# Tuning a minibinder against dihydrofolate reductase

The starting design is an 80-residue helical minibinder that rests its first and third helices against dihydrofolate reductase from Lapidilactobacillus.

Target sequence: MREFRKDVAQMTIAFVWAESIGGVIGRDGQLPWRIPADLKHFKELTWQKTIILGHRTWQSFPKQQPLPQRQHWILTHQPASAFPAAVKVYHDANSIRQAVIQAPETDFYVIGGVSLFELFEDLVTDLYCTKIDHVYVGDVVMPPLAWQQFDLQSEQVLPATEKTPTITFEHWQRRN

Starting design: QFDEAEVDELFEDLMALEDFATTARSSRDRRRLKREVRRLIARVRRARREAAREGDEFSVELLDKLLFDVEQLLDDVENQ

Here is the predicted structure of the unmutated complex.
């Protein structure tokens, strides 16, 4: 298994997610919030990148269509014929994990759900976490991460508005 | 040239209409709500056409998400 090295290979395996107080990331297959700044942040991070997602996350996309300017790798039990031709479909966890390992020059952005975060937890190099300073009711929480293995690289605080709570965009990078 | 700040304004207008939807009880308020939601849909569609004409795919994606949400709001309001 090739270890990440920034000065030799610039491979990135990133997690991108937003969580509210208590680690909540979802409710009934959707986000419990609408925060335009976080939507923009997600799109900026993933623009022209390869995103890795599960079937339920795919179902949350408007009209279940690919997002523009991304490559889509989806882990699903559904047949590939159920997806647009541009989507790359994997049917089991080992196959998508091996495909990522064998593409060290590609940057991958894992966007959920829980099973995908768990599948790549030992390989992830970068954490892009939006911390939402509000309590939302939800039925899905972010799985435990080995935060002690990562260093905070940057953070940006967006103060609350009338319609949105204070949010913080955090970037953490795994220590070598 | 298309101004990305317009997208922010349109999202804020949607959120304001969603708040209004939680308190709109009278037939007059509900008619006003429906009218304003339809106006917002038209504004979002116009913004989307302008962004698309300029090749601003990033803004088009944001506006497609916004349009989906505003259309869902109209659907919810019309089914009350």
């Amino acid at each position: 298994m090739r270890e990440f090295r920034k000065d030799v290979a610039q491979m990135t395996i990133a997690f991108v997610w937003a969580e509210s107080i208590g680690g909540v990331i979802g409710r009934d297959g959707q986000l419990p919030w609408r925060i335009p700044a976080d939507l923009k942040h997600f799109k900026e991070l993933t623009w022209q990148k390869t995103i890795i997602l599960g079937h339920r996350t795919w179902q949350s996309f408007p009209k279940q269509q690919p997002l523009p300017q991304r490559q889509h790798w989806i882990l699903t039990h559904q047949p590939a014929s159920a997806f647009p031709a541009a989507v790359k479909v994997y049917h089991d966890a080992n196959s998508i994990r091996q495909a990522v390992i064998q593409a060290p020059e590609t940057d991958f952005y894992v966007i959920g759900g829980v099973s995908l975060f768990e599948l790549f937890e030992d390989l992830v190099t970068d954490l892009y976490c939006t911390k939402i300073d509000h309590v939302y009711v939800g039925d899905v929480v972010m799985p435990p991460l080995a935060w002690q293995q990562f260093d905070l690289q940057s953070e940006q605080v967006l103060p609350a508005t009338e319609k949105t709570p204070t949010i913080t965009f955090e970037h953490w990078q795994r220590r070598n | 040239q298309f101004d990305e700040a317009e997208v922010d304004e349109l999202f804020e207008d949607l959120m304001a209409l969603e708040d209004f939807a939680t308190t709109a009880r009278s037939s007059r308020d509900r008619r006003r709500l429906k009218r304003e939601v339809r106006r917002l849909i038209a504004r979002v569609r116009r913004a989307r056409r302008e962004a698309a004409r300029e090749g601003d795919e990033f803004s088009v994606e944001l506006l497609d998400k916004l349009l989906f949400d505003v259309e869902q709001l109209l659907d919810d309001v019309e089914n009350q």

On the binder's helix 1, Phe11, Leu14 and Met15 cover the area around the target's Arg34 and Pro36, while Asp8, Glu18 and Asp19 form salt bridges with the target's Lys40, Arg34 and Lys163, respectively. Helix 3 lies across the target helix carrying Leu39, Lys40 and Lys43, and reaches the loops nearby. Every structure and binding outcome here is a prediction from a computed model of the interface, not a measurement.

Each mutant is made from, and compared with, the best design so far, called the reference. Mutations always refer to the binder.

1. L62M and K65I alter helix 3, where Leu62 rests on the target's Leu39, Lys40 and Lys43, and Lys65 also touches Leu39. If these mutations are made, the binder is predicted to bind worse. The mutant has no reliable modelled position on the target, so contacts cannot explain the loss.

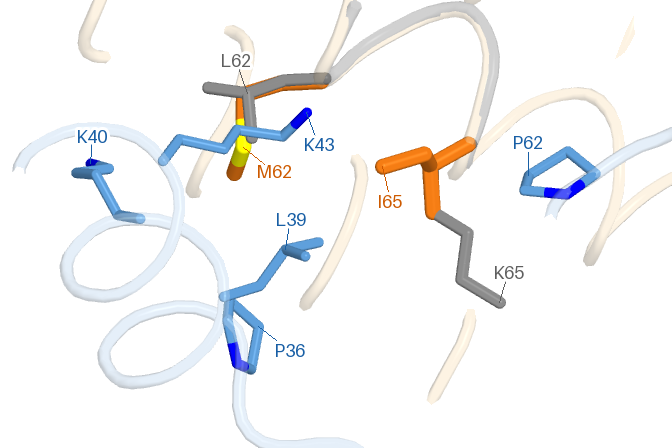
L62M and K65I near target Leu39, Lys40 and Lys43, with old side chains gray, new ones orange and target residues blue. Here and below, any dashes link polar atoms that lie close in one sampled model; the text counts only contacts that most of the models share.

2. D8E and L14F change helix 1, where Asp8 pairs with the target's Lys40 and Leu14 lies against its Arg34. Upon these mutations, the complex is expected to form less readily. No dependable structure emerges. Both side chains grow, so crowding is a possible cause.

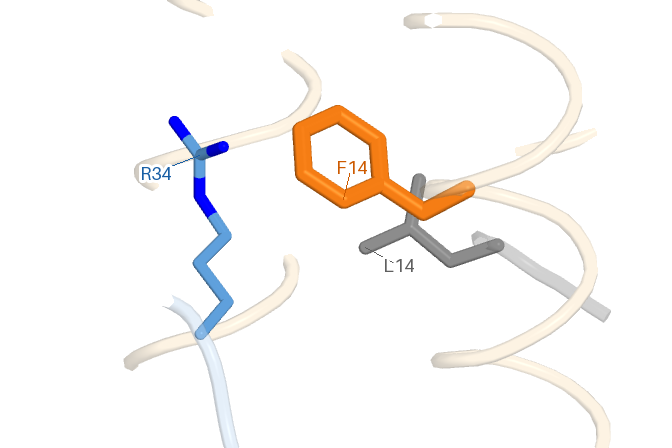
L14F beside the target's Arg34.

3. F11I, E61P and L62Y come together. Phe11 covers the target's Arg34 and Pro36, Glu61 forms salt bridges with its Lys43 and Arg70, and Leu62 sits on the helix bearing Lys43. This combination is expected to weaken the complex greatly. The new contacts are uncertain, but proline removes a negative charge and tends to disrupt helices, making it a plausible contributor.

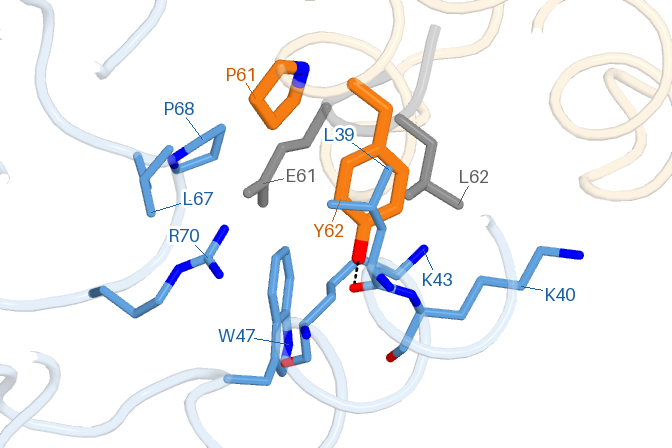
E61P and L62Y with target residues including Leu39, Lys43 and Arg70.

4. L14D and L62D put aspartates in place of the leucines that touch the target's Arg34 and its Leu39, Lys40 and Lys43. Predicted binding goes down sharply, and the mutant cannot be placed with confidence. Lost nonpolar contact may be responsible, though the pair does not show at which position.

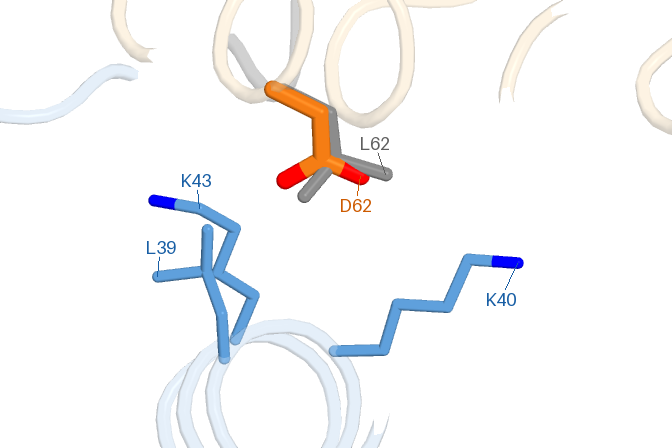
L62D near target Leu39, Lys40 and Lys43, with the mutant laid onto the reference's pose.

5. E54D on helix 2 and D76E on helix 3 exchange acidic residues that have no lasting contact with the target. If the binder is given both, it is predicted to bind about as well as before. The replacements also stay clear of the target and keep their charge, which probably explains the small effect. The reference stays as it is.

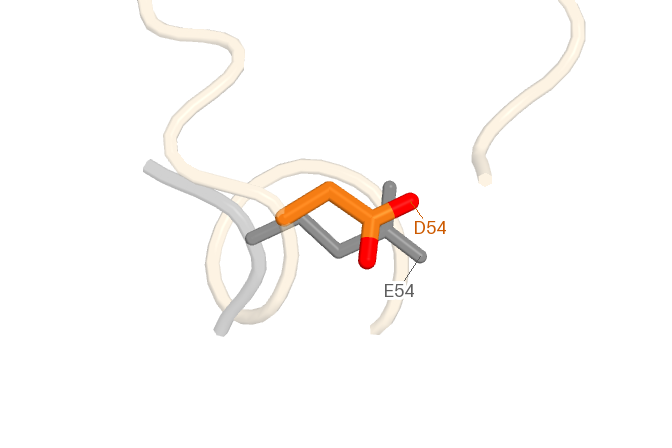
E54D, with no target residue close enough to draw.

6. E61D shortens the side chain that pairs with the target's Lys43 and Arg70, and D69Q neutralizes one that pairs with its Arg34. Predicted affinity after these mutations is much reduced. There is no trustworthy structure to inspect, but less reach at one site and less charge at the other could undermine helix 3's salt bridges.

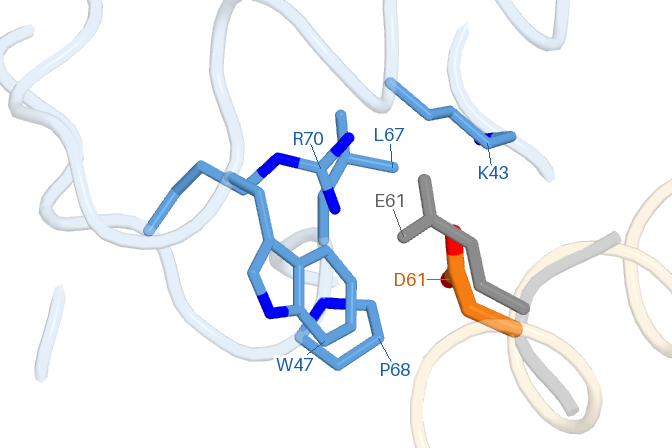
E61D laid onto the reference's pose, near target Lys43, Pro68 and Arg70.

7. L14A, L62V and D69N shrink two leucines and remove a charge. Leu14 and Asp69 both meet the target's Arg34, while Leu62 meets its Leu39, Lys40 and Lys43. If all three are made, the binder is expected to bind far worse. Its placement is unresolved, though weakening both packing and charge pairing around Arg34 may be costly.

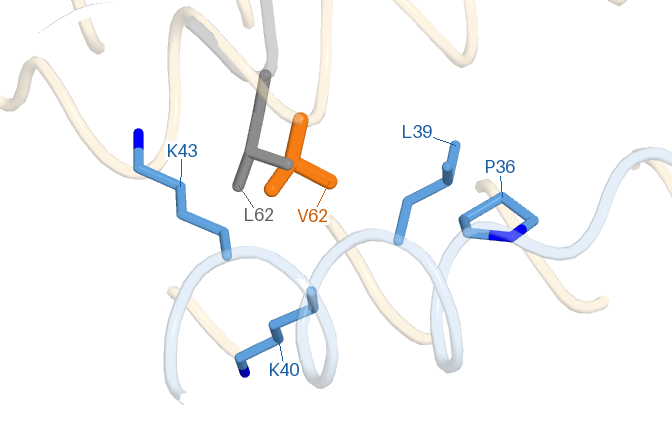
L62V with target Pro36, Leu39, Lys40 and Lys43.

8. E18W, E61Y and L62I replace two glutamates with aromatics and reshape the leucine beside the target's Leu39. Glu18 pairs with the target's Arg34, and Glu61 with its Lys43 and Arg70. Upon these changes, the complex is predicted to form far less readily. No clear arrangement emerges, perhaps because bulky neutral rings cannot replace those salt bridges.

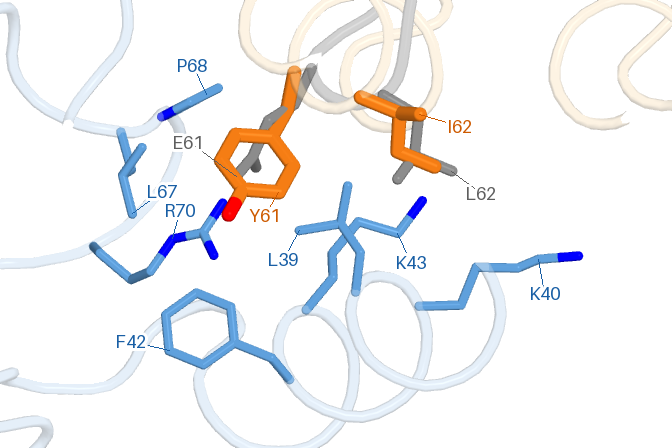
E61Y and L62I among target residues including Leu39, Lys43 and Arg70.

9. E18R reverses the charge facing the target's Arg34, and E61Q neutralizes the one facing its Lys43 and Arg70. The pair is expected to weaken the complex severely. The contacts cannot be read reliably. Glutamine is about the size of glutamate, which hints that charge matters, although repulsion from the binder's Arg18 could also explain the result.

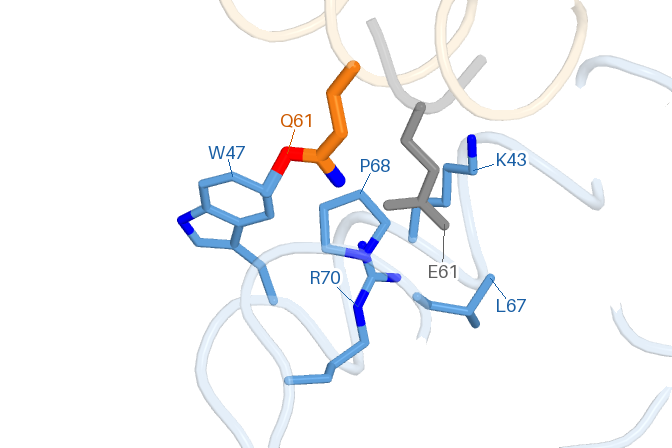
E61Q near target Lys43, Pro68 and Arg70.

10. S59N and L62D both lie on helix 3. Ser59 has no regular target partner, while Leu62 leans on the target's Leu39, Lys40 and Lys43. Predicted binding goes up, and this mutant becomes the reference. Asp62 forms a salt bridge with Lys43, which Asn59 just brushes. Elsewhere, binder Glu4 pairs with target Lys40 and binder Phe11 reaches target Leu39, while binder Glu57 loses its packing against target Gln69. The added charge pairing plausibly helps. Since mutant 4 also carries L62D, its loss may stem from L14D, or Asp62 may need Asn59 alongside it.

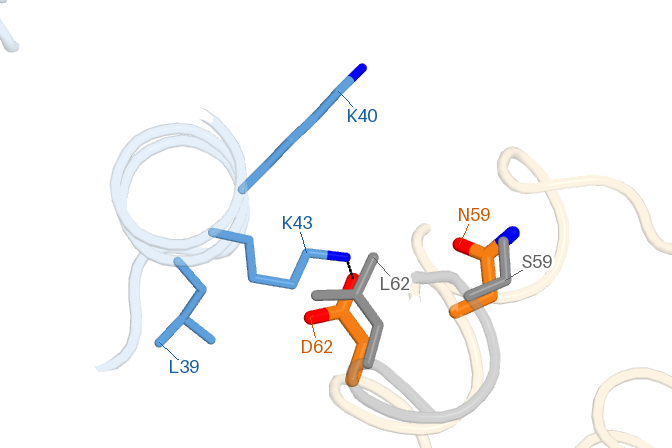
L62D and S59N with target Leu39, Lys40 and Lys43.

11. E12R and K65Q change a glutamate that grazes the target's Lys163 and a lysine that now rests on its Pro62. Given these mutations, the binder is predicted to bind worse. Gln65 keeps the Pro62 contact, while Arg12 finds no stable partner. Reversing a charge near a target lysine seems the likelier cause.

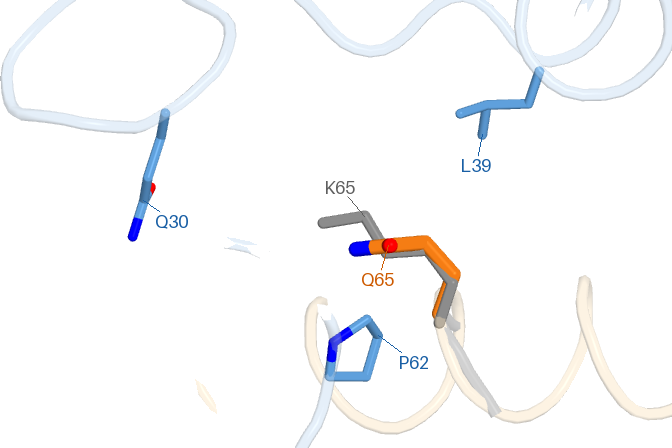
K65Q with target Gln30, Leu39 and Pro62.

12. F58W, K65Q and Q72R run along helix 3. Phe58 lies against the target's Lys43, Glu44 and Trp47, Lys65 touches its Pro62, and Gln72 has no consistent contact. Computed affinity after these mutations is improved, and all three are carried forward. Trp58 keeps the same partners and a backbone hydrogen bond with Lys43. Gln65 only skims target Leu39 and Pro62, and Arg72 sits near the like-charged target Arg34. The larger ring may cover its patch better, but its contribution is not isolated.

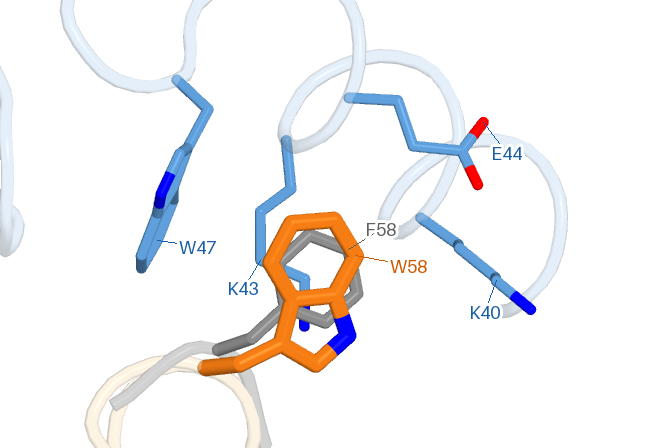
F58W with target Lys40, Lys43, Glu44 and Trp47.

13. E4D shortens the acid paired with the target's Lys40, and Q65R replaces a glutamine in light contact with its Leu39 and Pro62. If both are made, the binder is predicted to bind much worse. No convincing placement results. Asp4 may fall short of its partner, or the bulky, positive Arg65 may fit poorly.

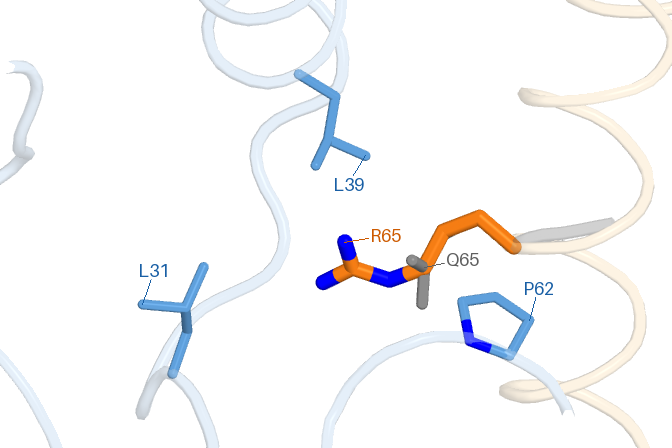
Q65R laid onto the reference's pose, near target Leu31, Leu39 and Pro62.

14. F11D and A16D add acids to helix 1. Phe11 covers the target's Arg34, Pro36 and Leu39, whereas Ala16 makes no lasting contact. Upon these mutations, the complex is predicted to form more readily, giving a new reference. Asp11 pairs with target Arg34 and still touches Pro36, and Asp16 pairs with target Lys163. These salt bridges appear to outweigh the loss of the ring and of binder Asp69's bridge to Arg34.

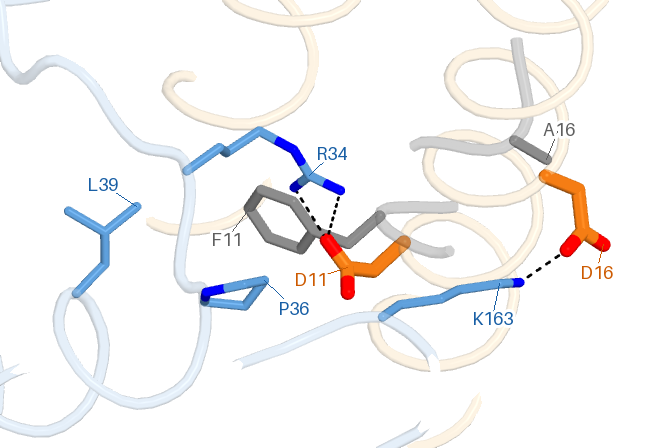
F11D and A16D with target Arg34, Pro36, Leu39 and Lys163.

15. E12V, E61I and Q65Y make the surface more hydrophobic. In the reference, Glu12 pairs with the target's Lys163, Glu61 pairs with its Arg70, and Gln65 touches its Leu39. The set is expected to weaken the complex greatly. The new geometry is uncertain, but neither valine nor isoleucine can keep a salt bridge, which probably contributes.

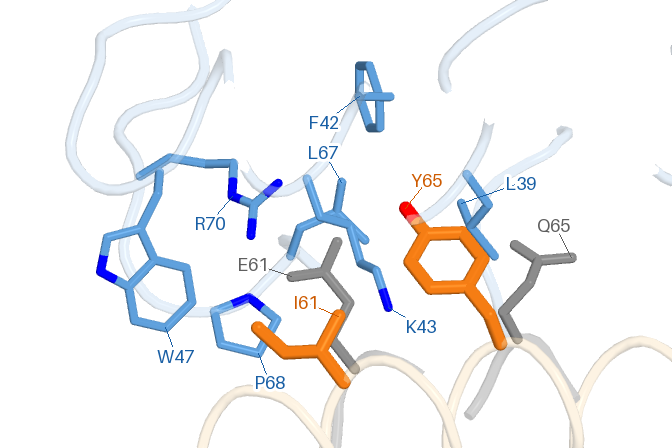
E61I and Q65Y with target residues including Leu39, Lys43 and Arg70.

16. D11F, E18Y and E61D swap the helix 1 acids paired with the target's Arg34 for aromatics, and shorten the one paired with its Arg70. Predicted binding drops steeply, with no reliable structure. Arg34 may be left without an acidic partner, and Asp61 may lack the reach of glutamate.

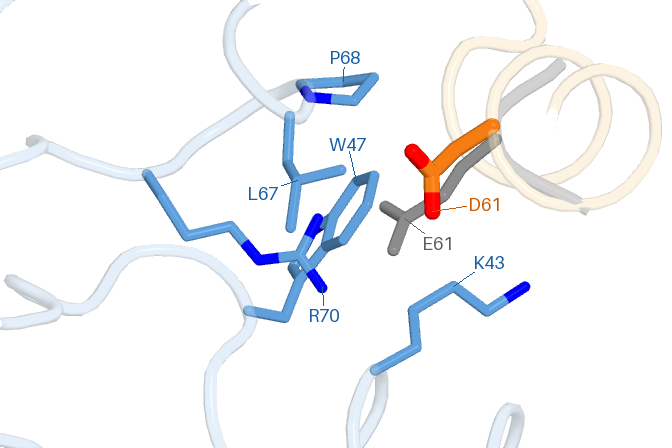
E61D near target Lys43, Pro68 and Arg70, with the mutant laid onto the reference's pose.

17. D11F and W58F restore two starting phenylalanines. Asp11 contacts the target's Arg34 and Pro36, and Trp58 its Lys43, Glu44 and Trp47. If the binder is given both, it is expected to bind worse. Phe58 keeps the same partners, while Phe11 covers target Arg34, Pro36 and Leu39 without a salt bridge. Binder Glu61 gains contact with target Leu67 and binder Asp69 regains its bridge to Arg34, but binder Arg72 also approaches that positive residue. This suggests that Asp11, Trp58 or both are useful.

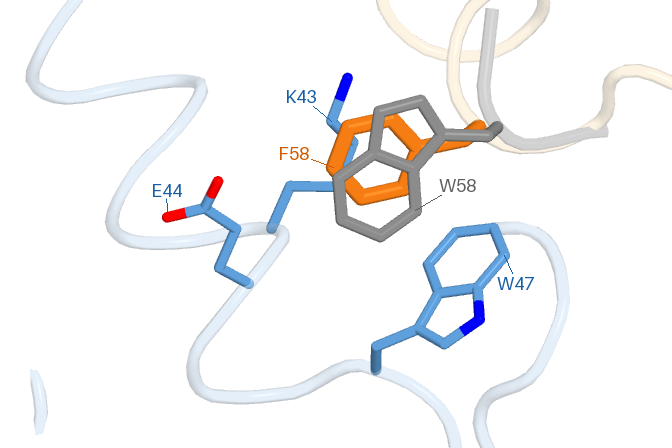
W58F with target Lys43, Glu44 and Trp47.

18. M15L, V44A and F68H change one residue on each helix. Met15 touches the target's Pro36 and Lys163, Phe68 touches its Pro62, and Val44 has no regular target contact. Predicted affinity after these mutations is improved, and the mutant becomes the reference. Leu15 keeps methionine's partners and adds target Thr164, His68 stays on Pro62, and Ala44 remains out of contact. Binder Asp11 gains a salt bridge to target Lys40, and binder Asp69 recovers its bridge to target Arg34 as binder Glu18 loses its own. A snugger fit for helix 1 is plausible, though no single mutation can take the credit.

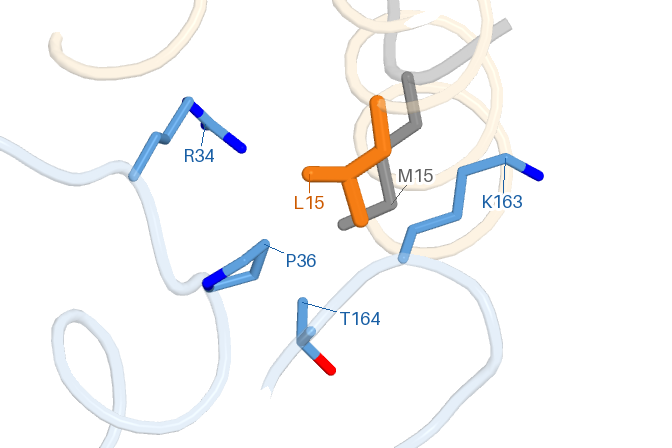
M15L with target Arg34, Pro36, Lys163 and Thr164.

Mutant 18 is the best design overall, with a confidently modelled interface and far better predicted binding than the start. It carries F11D, M15L, A16D, V44A, F58W, S59N, L62D, K65Q, F68H and Q72R.

Final design: QFDEAEVDELDEDLLDLEDFATTARSSRDRRRLKREVRRLIARARRARREAAREGDEWNVEDLDQLLHDVERLLDDVENQ

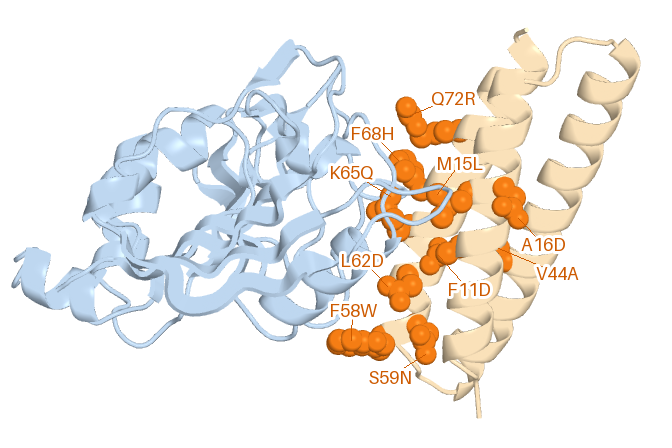
The final complex, with the target pale blue, the binder pale orange and side chains that differ from the start as orange spheres.

Against this lysine- and arginine-rich surface, the predictions favor well-placed acids: binder Asp11 for target Arg34 and Lys40, Asp16 for target Lys163, Glu61 for target Arg70, Asp62 for target Lys43, and Asp69 for target Arg34. Every mutant that replaces Glu61, even with aspartate, is predicted to bind far worse, although each also carries other mutations.

Around those charges, the favored design keeps close packing. It has a large aromatic at binder position 58 against the target's Lys43, Glu44 and Trp47, leucines at 14 and 15 against its Arg34 and Pro36, and a ring at 68 against its Pro62. Binder Glu57 adds a hydrogen bond to target Gln69.

The predictions disfavor combinations that replace the binder's Leu14, neutralize Asp69, strip the acids from positions 12 or 18, or put isoleucine, arginine or tyrosine at 65. Because the mutations come in groups, the overall pattern is firmer than any single assignment: the models favor acids that can reach the target's positive side chains, with nonpolar contacts preserved between them.